User: The target is a helix-turn-helix transcriptional regulator from Actinomycetes, possibly just one domain: MTIEPASGRHLVGILLAAYGLTAREREICLEVMTGHSTAAIADRLSISPHTVQDHLKAAFTKVGVRSRGELVATLRPDDPTAKP

The starting nanobody, numbered sequentially along its chain, is: DVQLVESGGGLVQAGGSLRLSCAASGFTFGNYVMYWGRQAPGKGREWVSGINYNGGQTAYASSVKGRFTISRDNAKNTLYLQMNNLKPEDTALYYCVKAPNSRSDRNSRDRFRSYWGQGTQVTVSS

The predicted pose of the binder on its target:
């Protein structure tokens, strides 16, 4: 039995498209949402870690956040079992 | 205050159709990605479909793609879900959801929070 991350992937796709990210910025944000480090993202995409950070900074500006943690928070819906 | 009021649910036979509506108020509707979520009995919540600001981009969970169509009317502050060829496994409480927009939200405590409506029940009988 596979536990599906039910809230994350499809919503992230919609949110990323809505913020006007470039194709590369979207790729990097999706890698961030899957939990990959900057170094891992750089390796997977065959670019430098500095280039990953540049794309993340651009993505942060477009989404209106200041950190990876805030990016994740914006792109993931709240737990639906949280009390009102 | 953000308010999301869903309607259009009901009891329908398998193969039937329903159109859900969500009346939105308390925020600038056209500045936000919107989506539908649902919760089936005994299961966690899942998202179903989402739509960008102007309706030009949509996405669907694989289980509903080709059967459901999301749309919005920003002049009426209303989100829609057309649900065709309904199946018993679509039985759930369906929620209208406002995604956060961290550039538009001034309240830092709620800046990263999605808002969920009260839900409208869809029951599909076999």
């Amino acid at each position: 039995m596979t536990i599906e991350p039910a809230s994350g992937r499809h919503l992230v796709g919609i949110l990323l498209a809505a913020y006007g990210l470039t194709a590369r910025e979207r790729e990097i944000c999706l890698e961030v949402m899957t939990g990959h480090s900057t170094a891992a993202i750089a390796d997977r995409l065959s670019i430098s870690p500095h280039t990953v950070q540049d794309h993340l900074k651009a993505a942060f500006t477009k989404v209106g956040v200041r950190s990876r943690g805030e990016l994740v928070a914006t792109l993931r819906p709240d737990d639906p079992t949280a009390k009102p | 205050d953000v308010q999301l009021v869903e309607s259009g649910g009901g009891l329908v036979q398998a193969g039937g159709s329903l159109r859900l509506s969500c009346a939105a108020s308390g925020f600038t509707f056209g500045n936000y990605v919107m989506y539908w979520g649902r919760q089936a009995p005994g299961k966690g919540r899942e998202w179903v479909s989402g739509i960008n600001y102007n309706g030009g981009q949509t996405a669907y969970a694989s289980s509903v793609k080709g059967r459901f169509t999301i749309s919005r009317d920003n002049a009426k502050n209303t989100l829609y879900l057309q649900m065709n060829n309904l199946k018993p496994e679509d039985t759930a409480l369906y929620y209208c959801v406002k995604a956060p927009n961290s550039r538009s939200d001034r309240n830092s405590r709620d800046r990263f929070r999605s808002y969920w409506g009260q839900g409208t029940q869809v029951t599909v009988s076999s």

Reply: Every structure and binding effect here is computed rather than measured.

User: The first mutant combines p.Ser102Arg and p.Asn107Asp in the binder's CDR3 loop. Ser102 hydrogen-bonds to the backbone of target Val63, while Asn107 has no steady partner. Can it out-bind the starting design?

Reply: No, it is predicted to fall short, so the start remains the template, the best design so far. No reliable binding arrangement emerges, and the two changes cannot be judged separately.

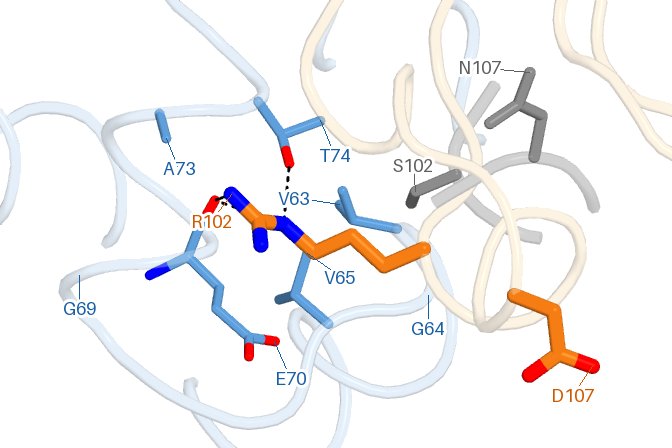
The changes p.Ser102Arg and p.Asn107Asp near target Val63, Glu70 and Thr74, with old side chains gray, new ones orange and target residues blue. Each close-up shows one of several predicted models, with close polar atoms joined by dashes; the text counts only contacts that most of the models share.

User: Binder Gln57 in CDR2 grazes target Ala17, and the backbone of binder Ser114 in CDR3 hydrogen-bonds to target Asp78. Is binding lower or higher after p.Gln57Asn with p.Ser114Arg?

Reply: Higher, by prediction, and both changes enter the template. Asn57 rests against target Gly20, and Arg114 hydrogen-bonds to the backbones of target Thr74 and Arg76. The binder shifts: its Val33 moves from target Leu15 to Tyr19, while its Tyr35 and Trp47 engage Leu15. Arginine's reach toward backbone carbonyls may help, though neither change is isolated.

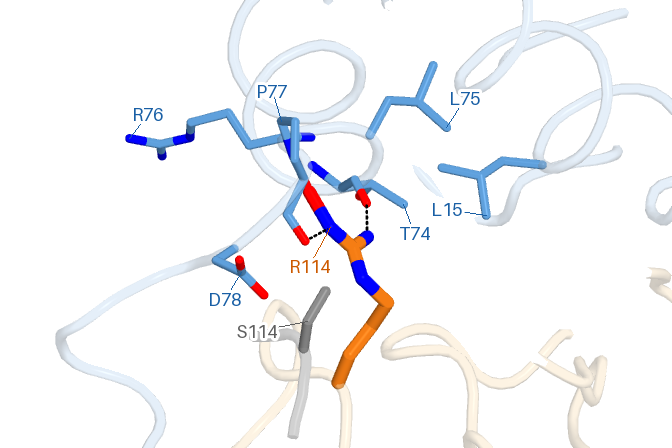
The change p.Ser114Arg beside target Thr74, Arg76 and Asp78.

User: Binder Ala59 lies against target Ile14 and Ala17, and binder Arg114 makes those backbone bonds. Do p.Ala59Leu and p.Arg114Leu make the association less stable?

Reply: Yes, it is expected to become far less stable, and the template stands. The binder cannot be placed with confidence. Leucine cannot reproduce arginine's side-chain hydrogen bonds and may crowd position 59, so either change could be responsible.

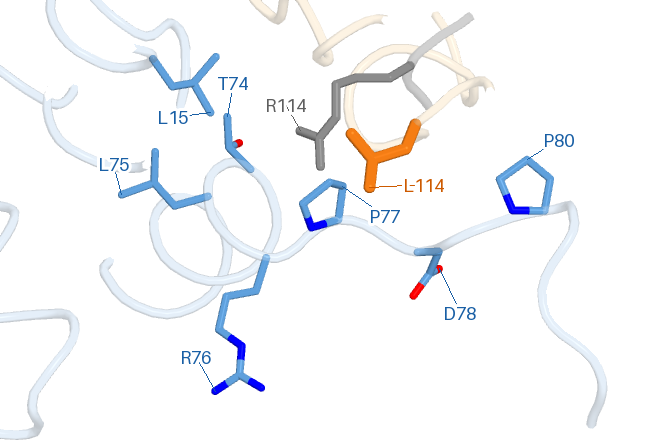
The change p.Arg114Leu beside target Thr74, Leu75 and Arg76.

User: In this template, binder Ser102 has no steady target contact. Should p.Ser102Arg alone go into affinity maturation?

Reply: No, it is predicted to undermine binding. The modelled complex is uncertain, so contacts offer no explanation, though a long, charged side chain may fit this part of the loop poorly.

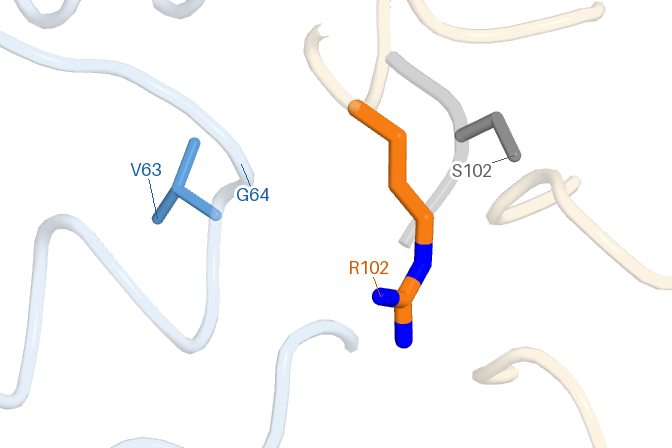
The change p.Ser102Arg near target Val63 and Gly64.

User: Binder Phe112 in CDR3 lies across target Glu70, Ala73 and Thr74. Is p.Phe112Leu an improvement or a regression?

Reply: A regression in computed binding, so Phe112 stays. There is no dependable view of the new contacts, but the flat aromatic ring plausibly covers this helix face better than leucine can.

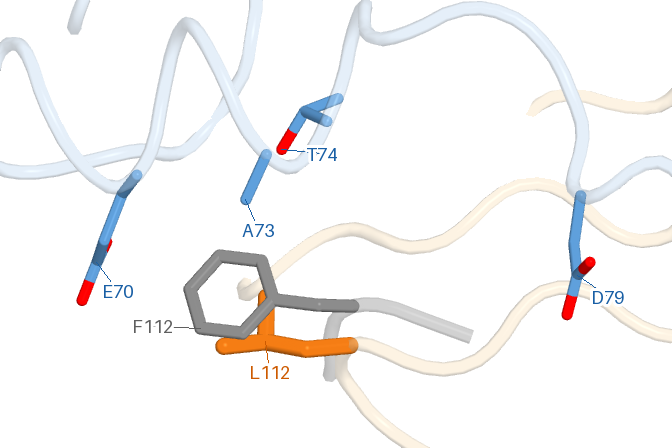
The change p.Phe112Leu beside target Glu70, Ala73 and Thr74.

User: Binder Tyr35 in CDR1 presses on target Leu15 and hydrogen-bonds to its backbone, while binder Ile51 brushes target Ala18. Can a mutant with p.Tyr35Ser and p.Ile51Val out-bind the template?

Reply: No, it falls far short in the prediction, and neither change is kept. Its placement is unresolved. Small, polar serine may leave target Leu15 uncovered, although the valine could also contribute.

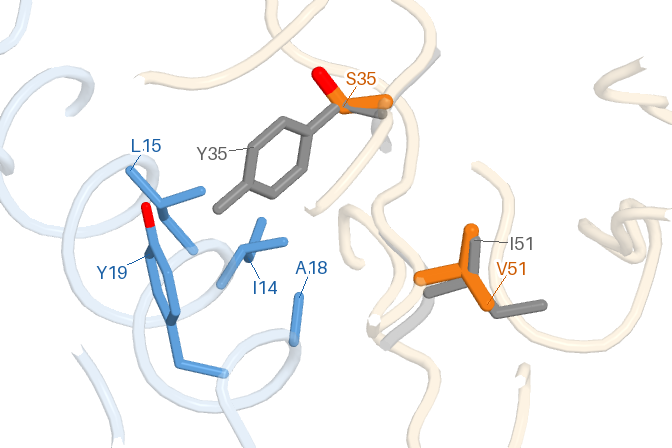
The changes p.Tyr35Ser and p.Ile51Val near target Ile14, Leu15, Ala18 and Tyr19.

User: At that same contact with target Leu15, is binding lower or higher after p.Tyr35Ile?

Reply: Neither; predicted binding is essentially the same, and the template keeps Tyr35. Ile35 still meets target Leu15, without the hydrogen bond. Binder Trp47 leaves target Ile14 and Leu15, while binder Arg103 gains a backbone bond with target Gly64. Hydrophobic coverage may matter more here than tyrosine's hydroxyl.

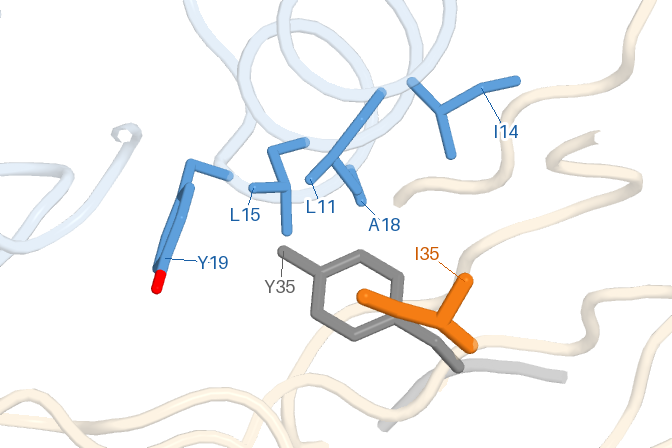
The change p.Tyr35Ile among target Leu11, Ile14, Leu15 and Tyr19.

User: Binder Asn52 in CDR2 only skims target Ala18. Does p.Asn52Gly make the association less stable?

Reply: No, the modelled association becomes more stable, and Gly52 joins the template. It too hardly reaches target Ala18, but binder Asn57 now settles against that alanine, and binder Arg114 adds a hydrogen bond to the backbone of target Leu75. Removing the side chain may give the loop room or flexibility to seat its neighbours.

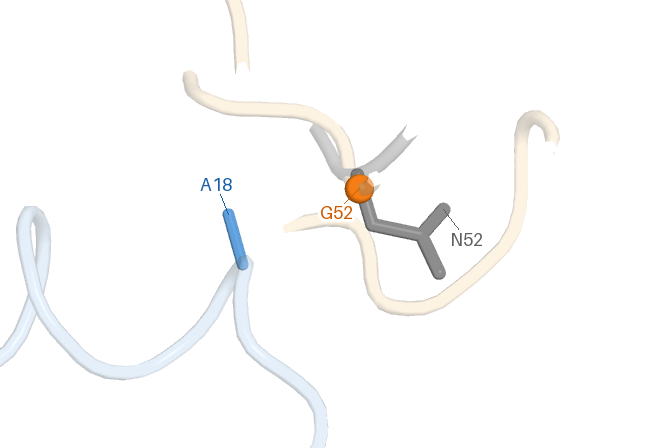
The change p.Asn52Gly near target Ala18.

User: Binder Gly56, in the same loop, has no lasting target contact. Should p.Gly56Asp go into affinity maturation?

Reply: No, it seems to weaken computed binding. Asp56 finds no partner either, but the binder shifts. Its Tyr35 loses the bond to target Leu15 and its Trp47 leaves Ile14 and Leu15, although new contacts form with target Leu11, Tyr19 and Thr74. The effect looks indirect, perhaps through a loop shape that favors glycine.

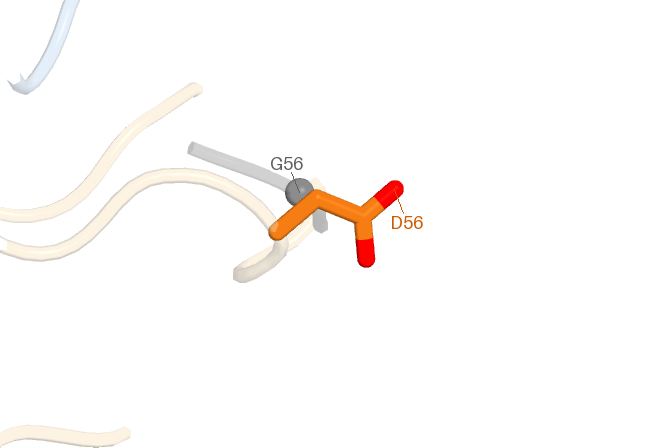
The change p.Gly56Asp, with no target residue close enough to draw.

User: Binder Arg111 in CDR3 forms a salt bridge with target Glu70, and binder Tyr35 still holds target Leu15. Is p.Tyr35Ile with p.Arg111Asp an improvement or a regression?

Reply: A predicted improvement, and both changes enter the template. Ile35 stays against target Leu15, while Asp111 has no steady partner. The binder repositions, gaining hydrogen bonds from its Pro100 backbone to target Tyr19 and from its Asn101 to target Thr74 and the Val63 backbone. Binder Trp47 loses some packing, and binder Ser102 loses a bond to target Gly64. The new seating may outweigh the lost salt bridge. Ile35 alone ties on an earlier template, so the credit cannot be cleanly assigned.

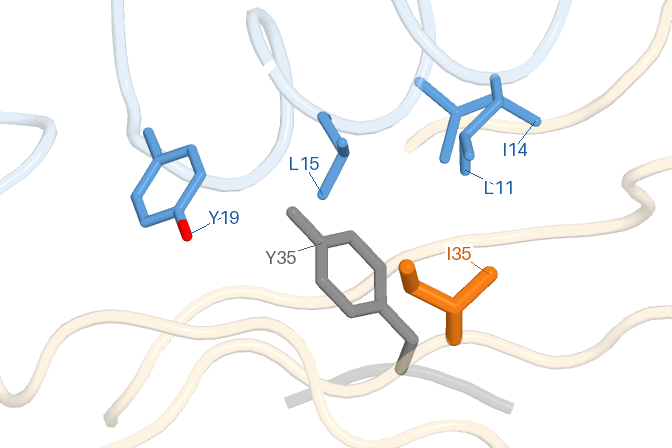
The change p.Tyr35Ile beside target Leu11, Ile14, Leu15 and Tyr19.

User: Binder Gly52 grazes target Ala18, and binder Asn101 bonds to target Val63 and Thr74. Can p.Gly52Asn with p.Asn101Leu out-bind the template?

Reply: No, this mutant is predicted to fall far short and is dropped. Asn52 still only grazes target Ala18, and Leu101 touches target Thr74 without either hydrogen bond. Both losing the polar group and undoing the helpful glycine could contribute.

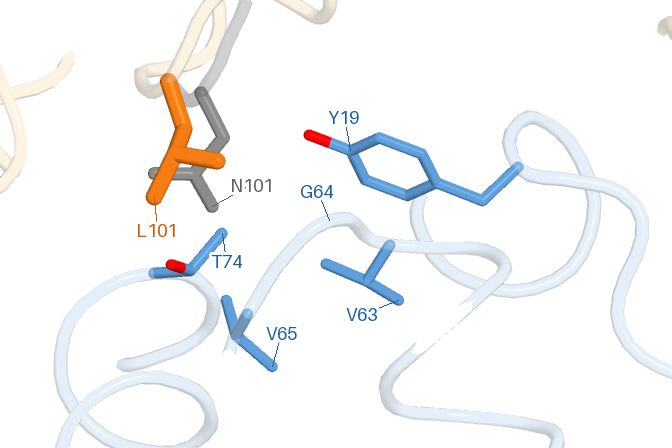
The change p.Asn101Leu near target Tyr19, Val63 and Thr74.

User: Binder Asn57 sits against target Ala18 and Gly20, and binder Asn101 retains its two bonds. Is binding lower or higher after p.Asn57Met with p.Asn101Tyr?

Reply: Much lower, as modelled, so both asparagines stay. Met57 keeps only target Gly20. Tyr101 trades the hydrogen bonds for packing against target Gly64, Val65 and Thr74, while binder Phe112 loses target Glu70 and Thr74. The bulky tyrosine may displace Phe112, though the methionine's share is unknown.

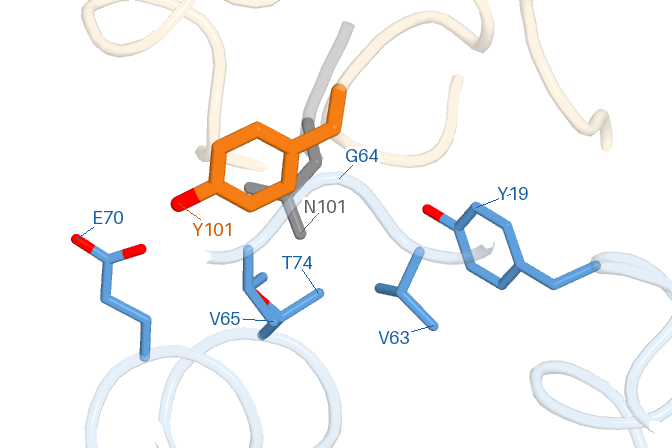
The change p.Asn101Tyr near target Gly64, Val65, Glu70 and Thr74.

User: Binder Phe29 in CDR1 has no steady target contact, and binder Gly52 just reaches target Ala18. Do p.Phe29Ile and p.Gly52Asn make the association less stable?

Reply: Yes, far less stable in the prediction, and the template is unchanged. Neither new residue gains a contact. Binder Pro100 and Asn101 lose their bonds to target Tyr19 and Thr74, and binder Arg114 loses a salt bridge to target Asp78. Restoring Asn52 is again suspect, but replacing Phe29 could also disturb the nanobody's own loop packing.

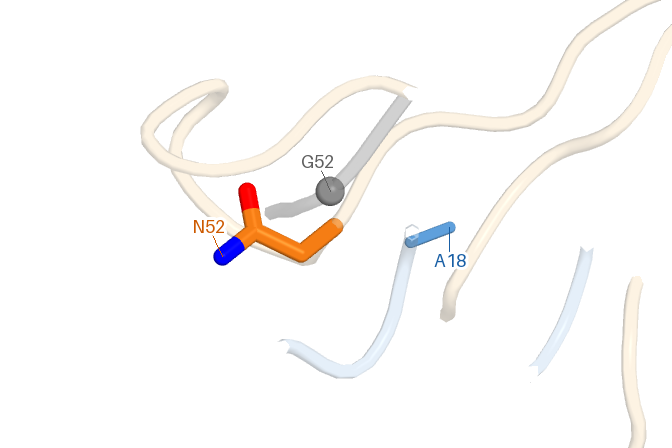
The change p.Gly52Asn near target Ala18.

User: Binder Gly50 in CDR2 lightly touches target Ile14 and Ala18. Should p.Gly50Arg go into affinity maturation?

Reply: No, it is expected to undermine binding severely. No convincing complex forms in the model. A large, charged side chain probably lacks both room and a partner against this nonpolar helix face.

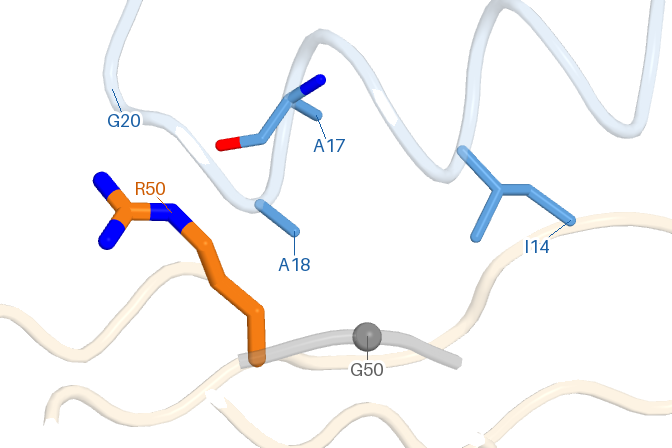
The change p.Gly50Arg beside target Ile14, Ala17 and Ala18.

User: Binder Pro100 bonds through its backbone to target Tyr19 and rests on Thr74, while binder Phe112 covers target Glu70, Ala73 and Thr74. Is p.Pro100Ile with p.Phe112Leu an improvement or a regression?

Reply: A regression in predicted binding, so neither is kept. Ile100 retains target Thr74 but loses the Tyr19 bond, Leu112 makes no steady contact, and binder Asn101 loses its bond to Thr74. This fits the result for Leu112 alone, although proline's rigidity may also matter.

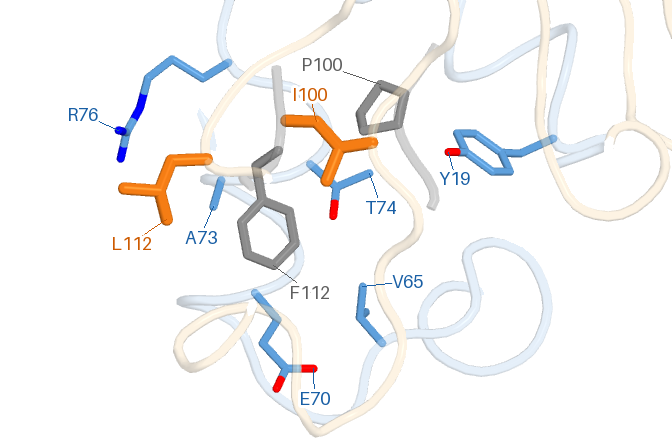
The changes p.Pro100Ile and p.Phe112Leu near target Tyr19, Glu70, Ala73 and Thr74.

User: Binder Ala99 in CDR3 scarcely reaches target Leu15 and Tyr19. Can the p.Ala99Met mutant out-bind the template?

Reply: Yes, the prediction says it can, and it becomes the template. Met99 contacts target Leu15 and Thr74, so its flexible, nonpolar side chain probably fills space between two helices. Binder Arg45 gains contacts with target Asp79 and Pro80, and binder Ser102 gains a backbone bond with target Gly64. Binder Pro100 and Asn101 lose their hydrogen bonds to the target, suggesting those are replaceable.

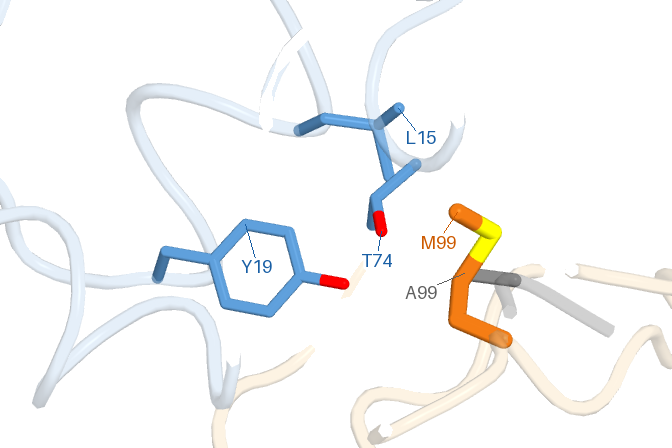
The change p.Ala99Met among target Leu15, Tyr19 and Thr74.

User: Which design is best overall?

Reply: The one carrying p.Tyr35Ile, p.Asn52Gly, p.Gln57Asn, p.Ala99Met, p.Arg111Asp and p.Ser114Arg. It has a confidently modelled interface and is predicted to bind far better than the start: DVQLVESGGGLVQAGGSLRLSCAASGFTFGNYVMIWGRQAPGKGREWVSGIGYNGGNTAYASSVKGRFTISRDNAKNTLYLQMNNLKPEDTALYYCVKMPNSRSDRNSRDDFRRYWGQGTQVTVSS

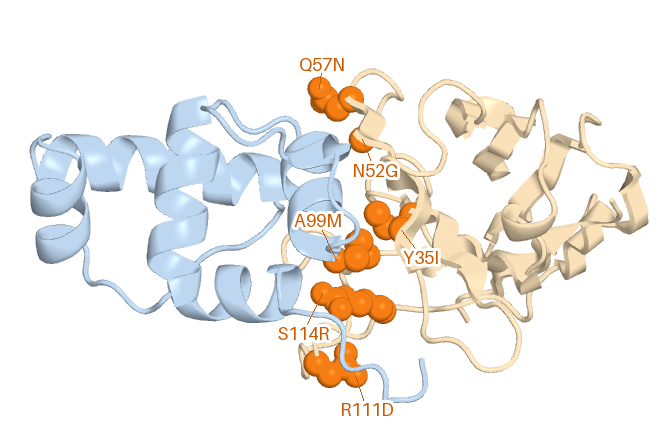
The whole complex, with the target pale blue, the binder pale orange and side chains that differ from the start as orange spheres.

User: What does this target want from a binder?

Reply: The predictions favor nonpolar coverage of the target helix spanning Leu11 to Tyr19, supplied by binder Val33, Ile35, Trp47, Tyr53 and Ala59. Tyrosine also serves at position 35. Binder Met99 bridges to the helix bearing target Thr74, where aromatic binder Phe112 covers target Glu70 and Ala73.

At the target's loops, they favor hydrogen bonds to exposed backbone: binder Ser102 and Arg103 along target Gly64 to Arg66, and binder Arg114 around target Arg76, despite the like charge. Framework Arg45 adds a salt bridge to target Asp78. In CDR2, they favor glycines at 50, 52 and 56, with Asn57 against target Ala18 and Gly20.

They disfavor arginine at binder positions 50 and 102, aspartate at 56 and leucine at 112. Serine at 35, leucine at 59 or 114, methionine at 57 and bulky residues at 101 also look risky, though that evidence comes only from paired changes.